# Editing a nanobody against an ArsR family regulator

The starting design is a nanobody that sits on its target, a bacterial ArsR family transcriptional regulator, using all three CDR loops.

Target sequence: MSKEEKIMTLHPQGKAGVNILKRRYDFIKDFFLKIVQEHGTITFEKLGDMAVDQLTESFDGKVLWYIVTVKLDLEVRGIIERIPKTSPHQLRMKN

Starting nanobody: EVQLQASGGGLVQAGGSLRLSCAASGSILGMLPMAWYRQSPGKERELVAKSFDGSTEYADSVKGRFTISNDAAKNTVDLQMNSLKPEDTAVYYCNALVFYRSGGDLLTEDVWGQGTQVTVSS

Structure prediction before any mutation:
């Protein structure tokens, strides 16, 4: 384990992501995927609200900033997907 | 609907300082990575500085002279420019990925400010 290890997140359309601490990325990713898996489908807004409610006291960054950043990364990596033609948009695990 | 407003440009003598500021207009939850770009006549727009949650990145030509900072409470990003050189003359543009709520959704948008002129005289 690196004491200062970072990860460059992916961004849609080939744009540059952000270089963030891997421990923060992993923490948010683990939460994100747990919630999506438990619900099967969930709106992005509801997931964000749950994250703020549950993580604000324990996470050492601005929760919604990381939730948005990791969501984009997981979509580009093909781990989660937006369900087509939904409004508000809904997320699920990508097979 | 969301706009970025850049300010703080102007005319300054070489060796001087300026502070640029960029603020989002409209109801937003925040801005993900915030950046300053610049464009000199006859050249392509180039990244000057980028910031995300305490992580910063600078063009080699401005390292040690420019400092990017942000205020999440005010949804602003500033660029402190010290030891200015005539070569820093350009239009400076702020850029951010803005996120906000609309219609029960959490949306993101890549937004650019209109630019502010910085002119450094010798």
């Amino acid at each position: 384990m690196s004491k200062e290890e970072k990860i460059m997140t992916l961004h849609p359309q080939g744009k540059a992501g952000v270089n963030i601490l891997k421990r923060r990325y992993d923490f948010i990713k683990d939460f994100f995927l747990k919630i999506v898996q438990e619900h099967g489908t969930i709106t992005f807004e509801k997931l964000g609200d749950m994250a703020v409610d549950q993580l604000t006291e324990s996470f050492d960054g601005k929760v919604l900033w990381y939730i948005v950043t990791v969501k984009l990364d997981l979509e580009v990596r093909g781990i989660i997907e937006r369900i087509p033609k939904t409004s508000p948009h809904q997320l699920r695990m990508k097979n | 609907e969301v706009q970025l407003q850049a300010s703080g440009g102007g005319l300054v003598q070489a060796g001087g300082s300026l502070r640029l500021s960029c603020a989002a207009s409209g109801s937003i939850l925040g801005m993900l990575p915030m950046a300053w770009y610049r464009q000199s006549p006859g050249k392509e727009r180039e990244l000057v500085a980028k910031s995300f949650d305490g992580s910063t990145e600078y063009a080699d030509s401005v390292k040690g002279r420019f400092t990017i900072s942000n205020d999440a409470a005010k949804n602003t990003v500033d660029l402190q420019m010290n030891s200015l050189k005539p070569e820093d003359t350009a239009v400076y543009y702020c850029n951010a990925l803005v996120f906000y709520r609309s219609g029960g959704d959490l949306l993101t948008e890549d937004v650019w400010g209109q630019g502010t002129q910085v002119t450094v005289s010798s």

Every structure here, like every gain, loss or lack of change in binding, is computed rather than measured. Numbering is sequential along each chain and follows no antibody scheme.

In CDR1, Leu32 rests against target Trp65 and Val68, and Pro33 against target Val18. In CDR2, Lys50 hydrogen-bonds to the backbone of target Gly17, Phe52 lies among target Val18, Ile20, Trp65 and Tyr66, and Asp53 makes polar contacts with target Arg24 and Tyr66. CDR3 lays Phe99 and Leu106 on the target's helices and Asp105 on its Pro88–His89 loop. Salt bridges join binder Arg101 to target Glu45 and Asp49, and binder Asp110 to target Lys15.

Each candidate is made from, and compared with, the best design so far, called the reference.

## 1. P33Y

P33Y in CDR1 is predicted to improve binding. Proline touches only target Val18, whereas tyrosine also reaches target His11, so the larger ring probably covers these strands better. Nearby, binder Phe52 trades target Ile20 and Trp65 for Asn19. This candidate becomes the reference.

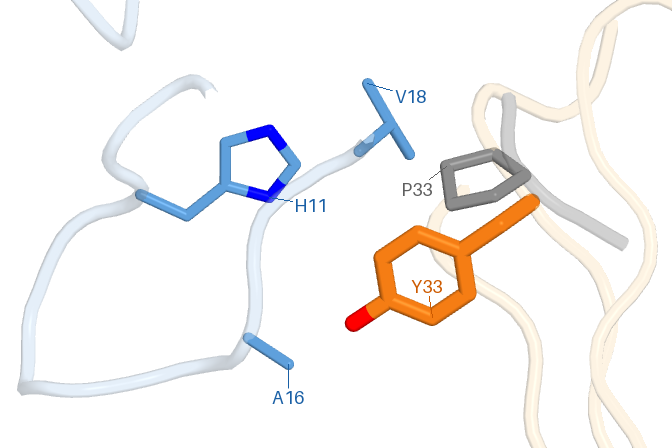
P33Y with target His11, Ala16 and Val18, showing the old side chain in gray, the new in orange and target residues in blue. Only one of the repeated predictions is pictured each time, with dashes for its possible hydrogen bonds; a bond that most other predictions lack is treated as absent in the text.

## 2. F99L and D110Y

With F99L and D110Y in CDR3, computed binding goes down sharply. The edits remove an aromatic ring from target Leu64, Trp65 and Val68, and the charge that pairs with target Lys15. The nanobody cannot be placed reliably, and the two effects cannot be separated.

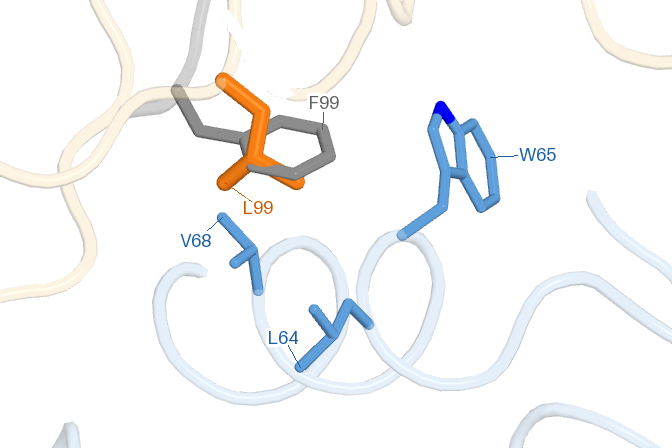
F99L with target Leu64, Trp65 and Val68.

## 3. F52Y

F52Y in CDR2 makes the modelled interaction stronger. The ring stays against target Val18 and Asn19 and now meets Trp65 too. The tyrosine also hydrogen-bonds to the Asn19 backbone, a plausible benefit of placing a hydroxyl beside a strand. Tyr52 is carried forward with Tyr33.

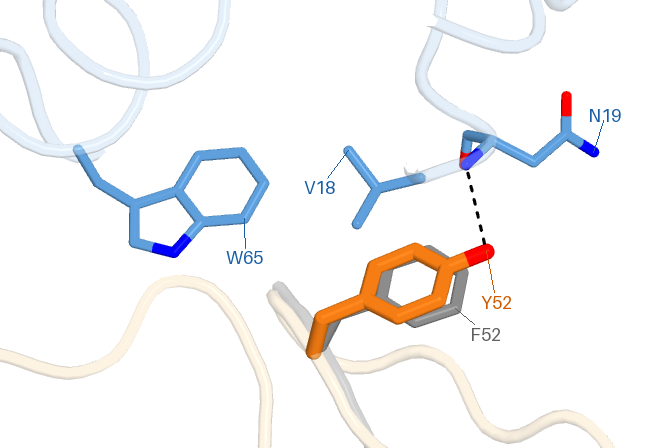
F52Y beside target Val18, Asn19 and Trp65.

## 4. F99Y

F99Y leaves computed binding essentially unchanged. Either ring lies on target Leu64, Trp65 and Val68, and the added hydroxyl finds no evident partner on this hydrophobic patch. The reference keeps Phe99.

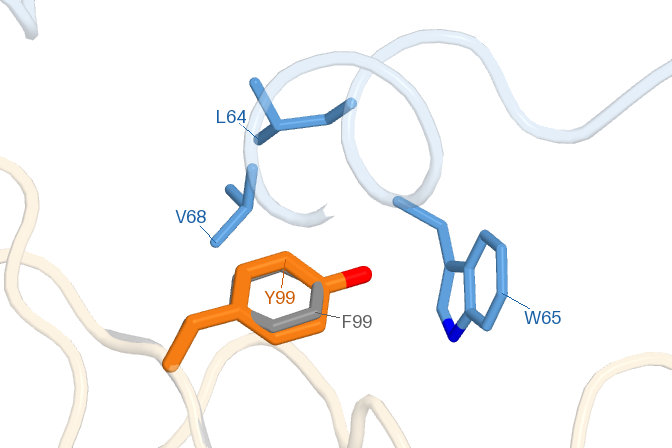
F99Y with target Leu64, Trp65 and Val68.

## 5. R101D

R101D in CDR3 gives a far poorer predicted binder. Arginine forms salt bridges with target Glu45 and Asp49, while the aspartate version has no dependable modelled position. A negative charge facing these acids probably turns attraction into repulsion.

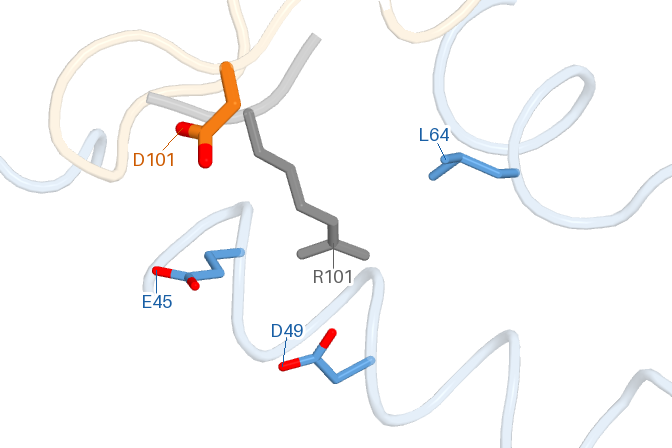
R101D near target Glu45, Asp49 and Leu64.

## 6. E57D and G104W

E57D in CDR2 and G104W in CDR3 together are predicted to impair binding. Binder Glu57 only grazes target Met8 and Asn19, and the shorter aspartate has no lasting contact. Tryptophan settles on target Pro88, which glycine merely brushes, but binder Leu106 loses target Leu64 and Val68. The added bulk may disturb CDR3, though neither edit is isolated.

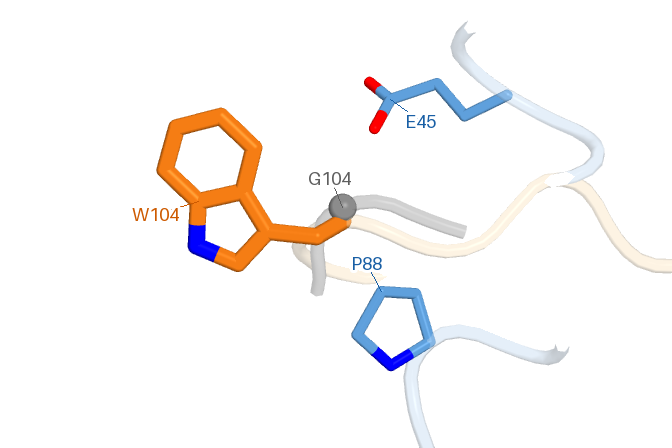
G104W beside target Glu45 and Pro88.

## 7. L106N

The modelled interaction gets much weaker with L106N in CDR3. Leucine spans target Phe44, Glu45, Leu64 and Val68, whereas asparagine retains only Phe44. Binder Asp105 also loses a hydrogen bond to target His89. A polar amide seems ill suited to this largely nonpolar surface.

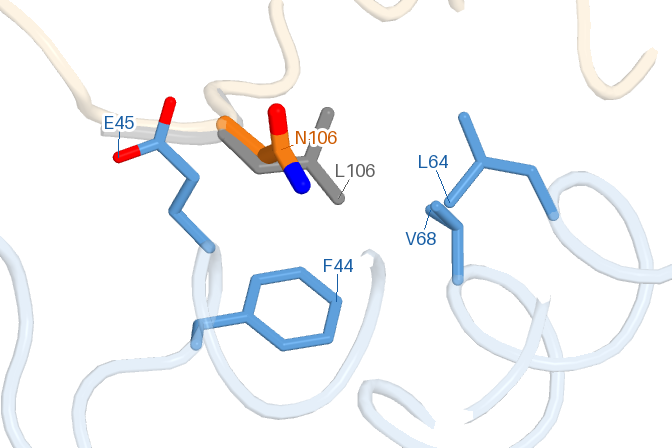
L106N with target Phe44, Glu45, Leu64 and Val68.

## 8. E57M

Computed binding goes down with E57M. Like glutamate, methionine stays at the rim, just skimming target Met8 and Gly17, so its own contacts explain little. The cost may be indirect, since binder Asp53 loses packing against target Tyr66, and binder Leu106 against target Val68.

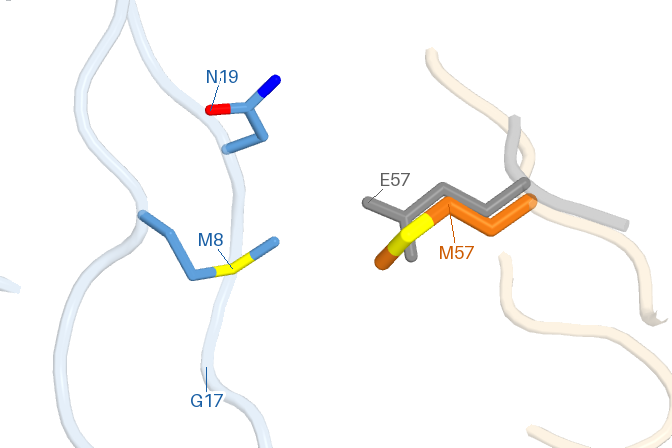
E57M near target Met8, Gly17 and Asn19.

## 9. D53W and D105Y

Combining D53W in CDR2 with D105Y in CDR3 is predicted to impair binding severely. In the reference, these aspartates hydrogen-bond to target Tyr66 and His89, respectively. Large rings may fit poorly at one or both sites, but there is no trustworthy arrangement of the new complex to inspect.

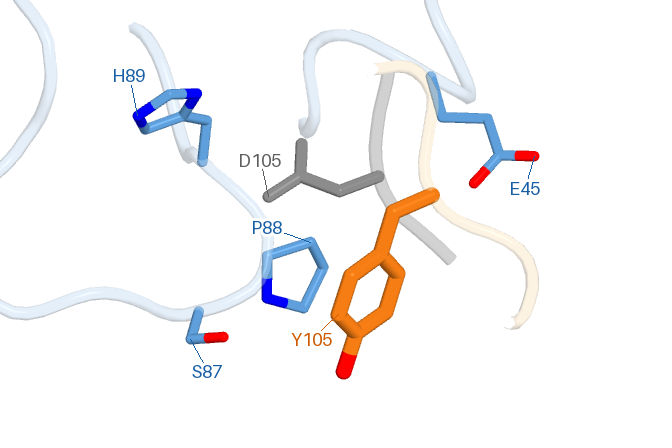
D105Y with target Glu45, Ser87, Pro88 and His89.

## 10. R101N and L107H

R101N with L107H, both in CDR3, makes the modelled interaction much weaker. Asparagine scarcely reaches target Glu45 and cannot form arginine's salt bridges, while histidine loses leucine's faint contact with target His89. Binder Lys50 and Leu106 also lose contacts. The missing charge is the likelier cause, though L107H may contribute.

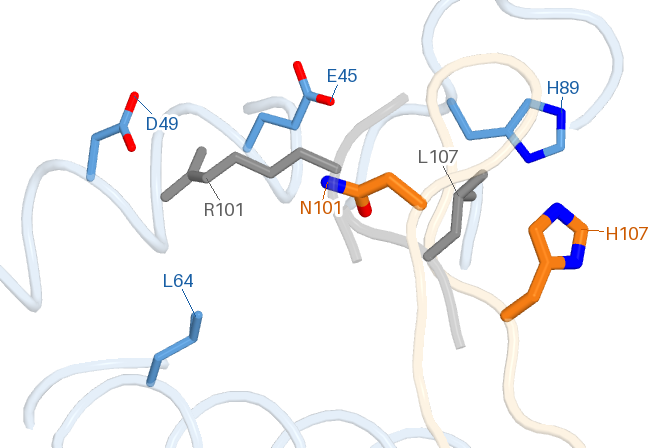
R101N and L107H with target Glu45, Asp49, Leu64 and His89.

## 11. D53F

D53F yields a poorer predicted binder. Phenylalanine lies against target Lys62 and Trp65 but gives up aspartate's hydrogen bond to target Tyr66, and binder Leu106 slips off target Leu64 and Val68. The new nonpolar contact apparently does not repay these losses.

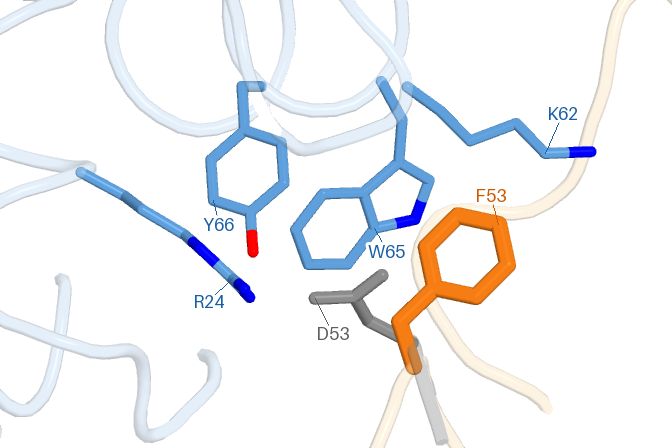
D53F among target Arg24, Lys62, Trp65 and Tyr66.

## 12. D105N

With D105N, computed binding stays about level. Asparagine keeps the packing against target Pro88 and His89 and the hydrogen bond to the His89 backbone, though the bond to its side chain goes. Shape and backbone bonding may matter more here than charge. The reference retains Asp105.

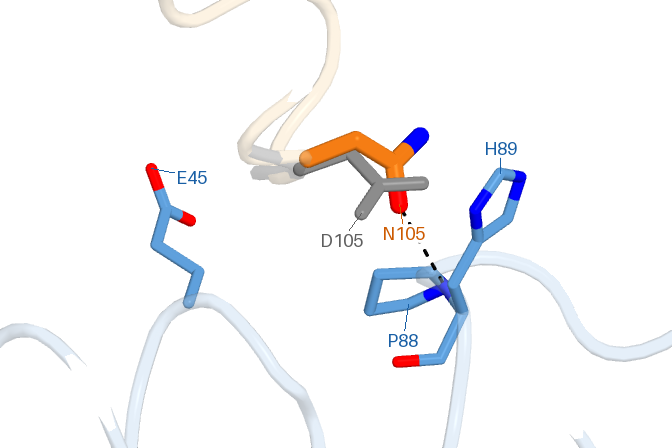
D105N beside target Glu45, Pro88 and His89.

## 13. R101Y

R101Y is predicted to impair binding. Tyrosine rests on target Phe44 and Glu45 in place of the salt bridges to Glu45 and Asp49. That packing may explain why the loss is smaller than with aspartate, but it does not appear to replace a positive charge.

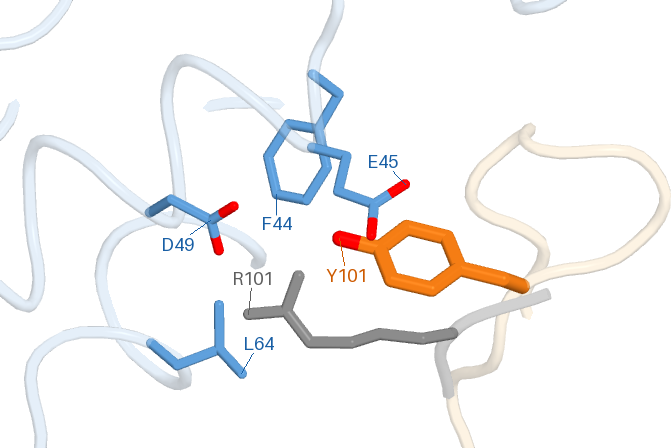
R101Y with target Phe44, Glu45, Asp49 and Leu64.

## 14. L32V and F99Y

Computed binding goes up when L32V in CDR1 accompanies F99Y in CDR3. Valine keeps leucine's backbone hydrogen bond and packing with target Trp65 but no longer reaches Val68. Tyrosine covers the same patch as phenylalanine, and binder Leu106 loses target Leu64 and Val68. These contacts do not explain the gain. Since F99Y alone is neutral, the valine or the combination is presumably responsible. Both edits enter the reference.

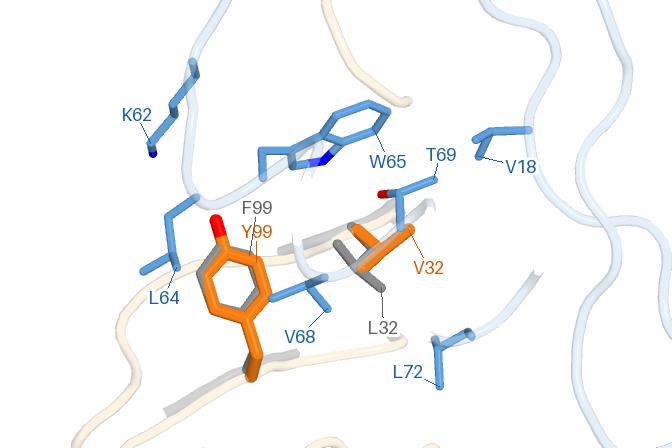
L32V and F99Y with target Val18, Lys62, Leu64, Trp65, Val68, Thr69 and Leu72.

## 15. R101M and T108S

The CDR3 pair R101M and T108S produces a much poorer predicted binder. Methionine is long but has no charge to offer target Glu45 and Asp49, while the replaced threonine only skirts target Val68 and Leu72. No reliable complex emerges. Lost salt bridges would fit the other Arg101 edits, although T108S is not tested alone.

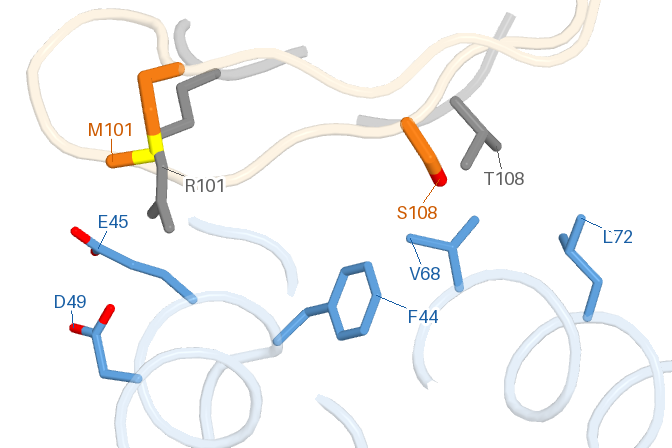
R101M and T108S with target Phe44, Glu45, Asp49, Val68 and Leu72.

## 16. Y52F

Y52F restores the starting residue, and the modelled interaction gets weaker. Phenylalanine still touches target Val18 and Asn19, but the hydrogen bond to the Asn19 backbone disappears. Together with candidate 3, this points to the hydroxyl as the useful feature.

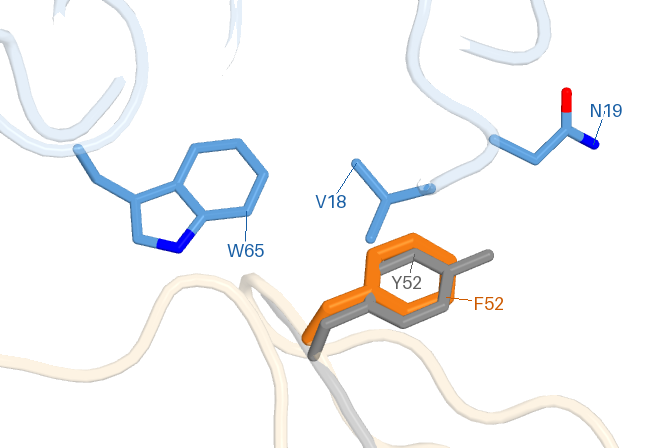
Y52F beside target Val18, Asn19 and Trp65.

## 17. D110W

D110W lowers computed binding. Tryptophan spreads over target His11, Pro12 and Lys15, and binder Leu97 gains contact with target His11, but the salt bridge to Lys15 is gone. The charge pair seems worth more than the wider contact.

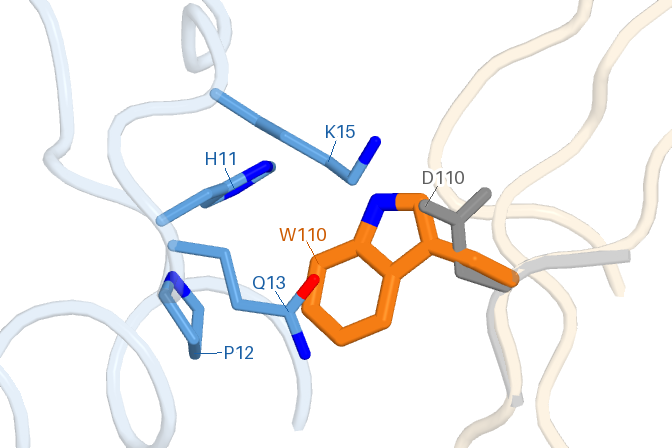
D110W with target His11, Pro12, Gln13 and Lys15.

## 18. G104P and L106F

G104P with L106F is predicted to impair binding. Proline, like glycine, hardly meets target Glu45 and Pro88. Phenylalanine keeps leucine's contacts with target Phe44 and Glu45 and adds Leu64 and Val68, so lost contact is no explanation. Proline may constrain the loop, or the ring may crowd the site.

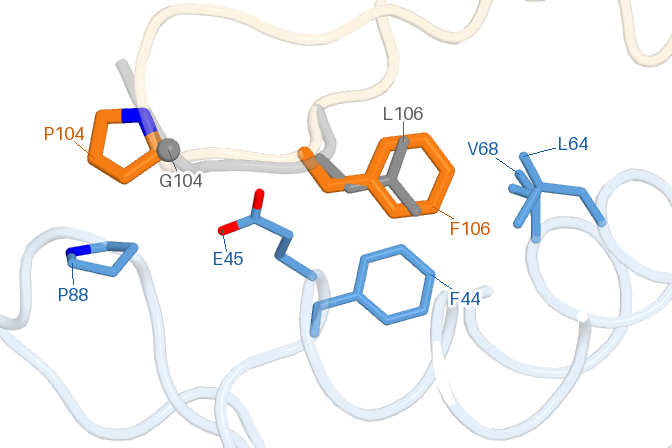
L106F and G104P with target Phe44, Glu45, Leu64, Val68 and Pro88.

## 19. Y33P

Y33P brings back the original proline, and computed binding drops steeply. Contact with target Val18 survives, but tyrosine's packing and hydrogen bond with target His11 vanish. Neighbouring binder Val32 also loses its backbone hydrogen bond to target Trp65, suggesting that the tyrosine helps seat CDR1.

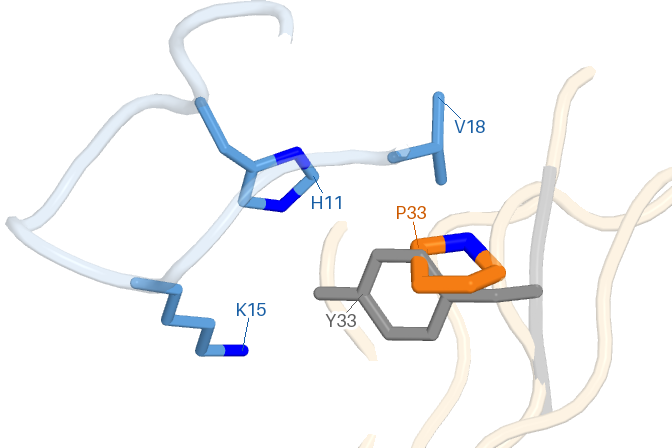
Y33P near target His11, Lys15 and Val18.

## What this target wants from a binder

The best design overall is candidate 14, which carries L32V, P33Y, F52Y and F99Y. It is a far better predicted binder than the start, and its interface is modelled with confidence.

Final sequence: EVQLQASGGGLVQAGGSLRLSCAASGSILGMVYMAWYRQSPGKERELVAKSYDGSTEYADSVKGRFTISNDAAKNTVDLQMNSLKPEDTAVYYCNALVYYRSGGDLLTEDVWGQGTQVTVSS

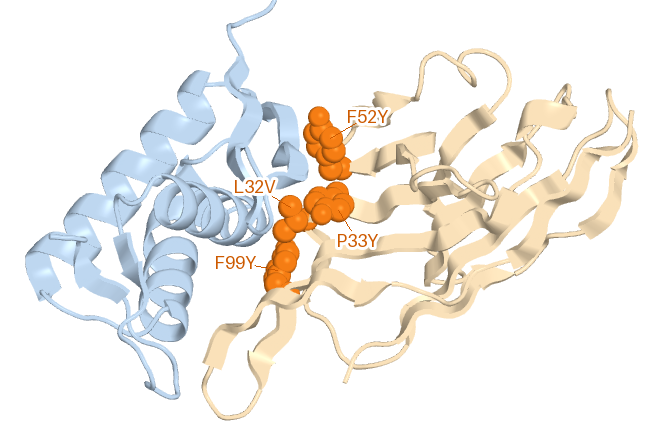
The final complex, with the target pale blue, the binder pale orange and side chains that differ from the start as orange spheres.

Along the target's strands, the predictions favor tyrosines at binder positions 33 and 52. Both rings lie on target Val18, with hydrogen bonds to target His11 and the Asn19 backbone, respectively. Against the helices, they favor an aromatic ring at binder position 99 over target Leu64, Trp65 and Val68, best as tyrosine paired with binder Val32, and leucine at binder position 106 beside target Phe44.

Around this packing, the predictions favor matched charges: binder Arg101 facing target Glu45 and Asp49, and binder Asp110 facing target Lys15. Small hydrogen-bonding side chains complete the interface, with binder Asp53 at target Tyr66 and aspartate or asparagine at binder position 105 against target His89.

The changes to avoid, by these predictions, are removing the binder's positive charge at 101, putting a polar amide at 106, proline at 33 or methionine at 57, and exchanging its interface aspartates for bulky rings. Touching more of the target does not by itself make a better predicted binder.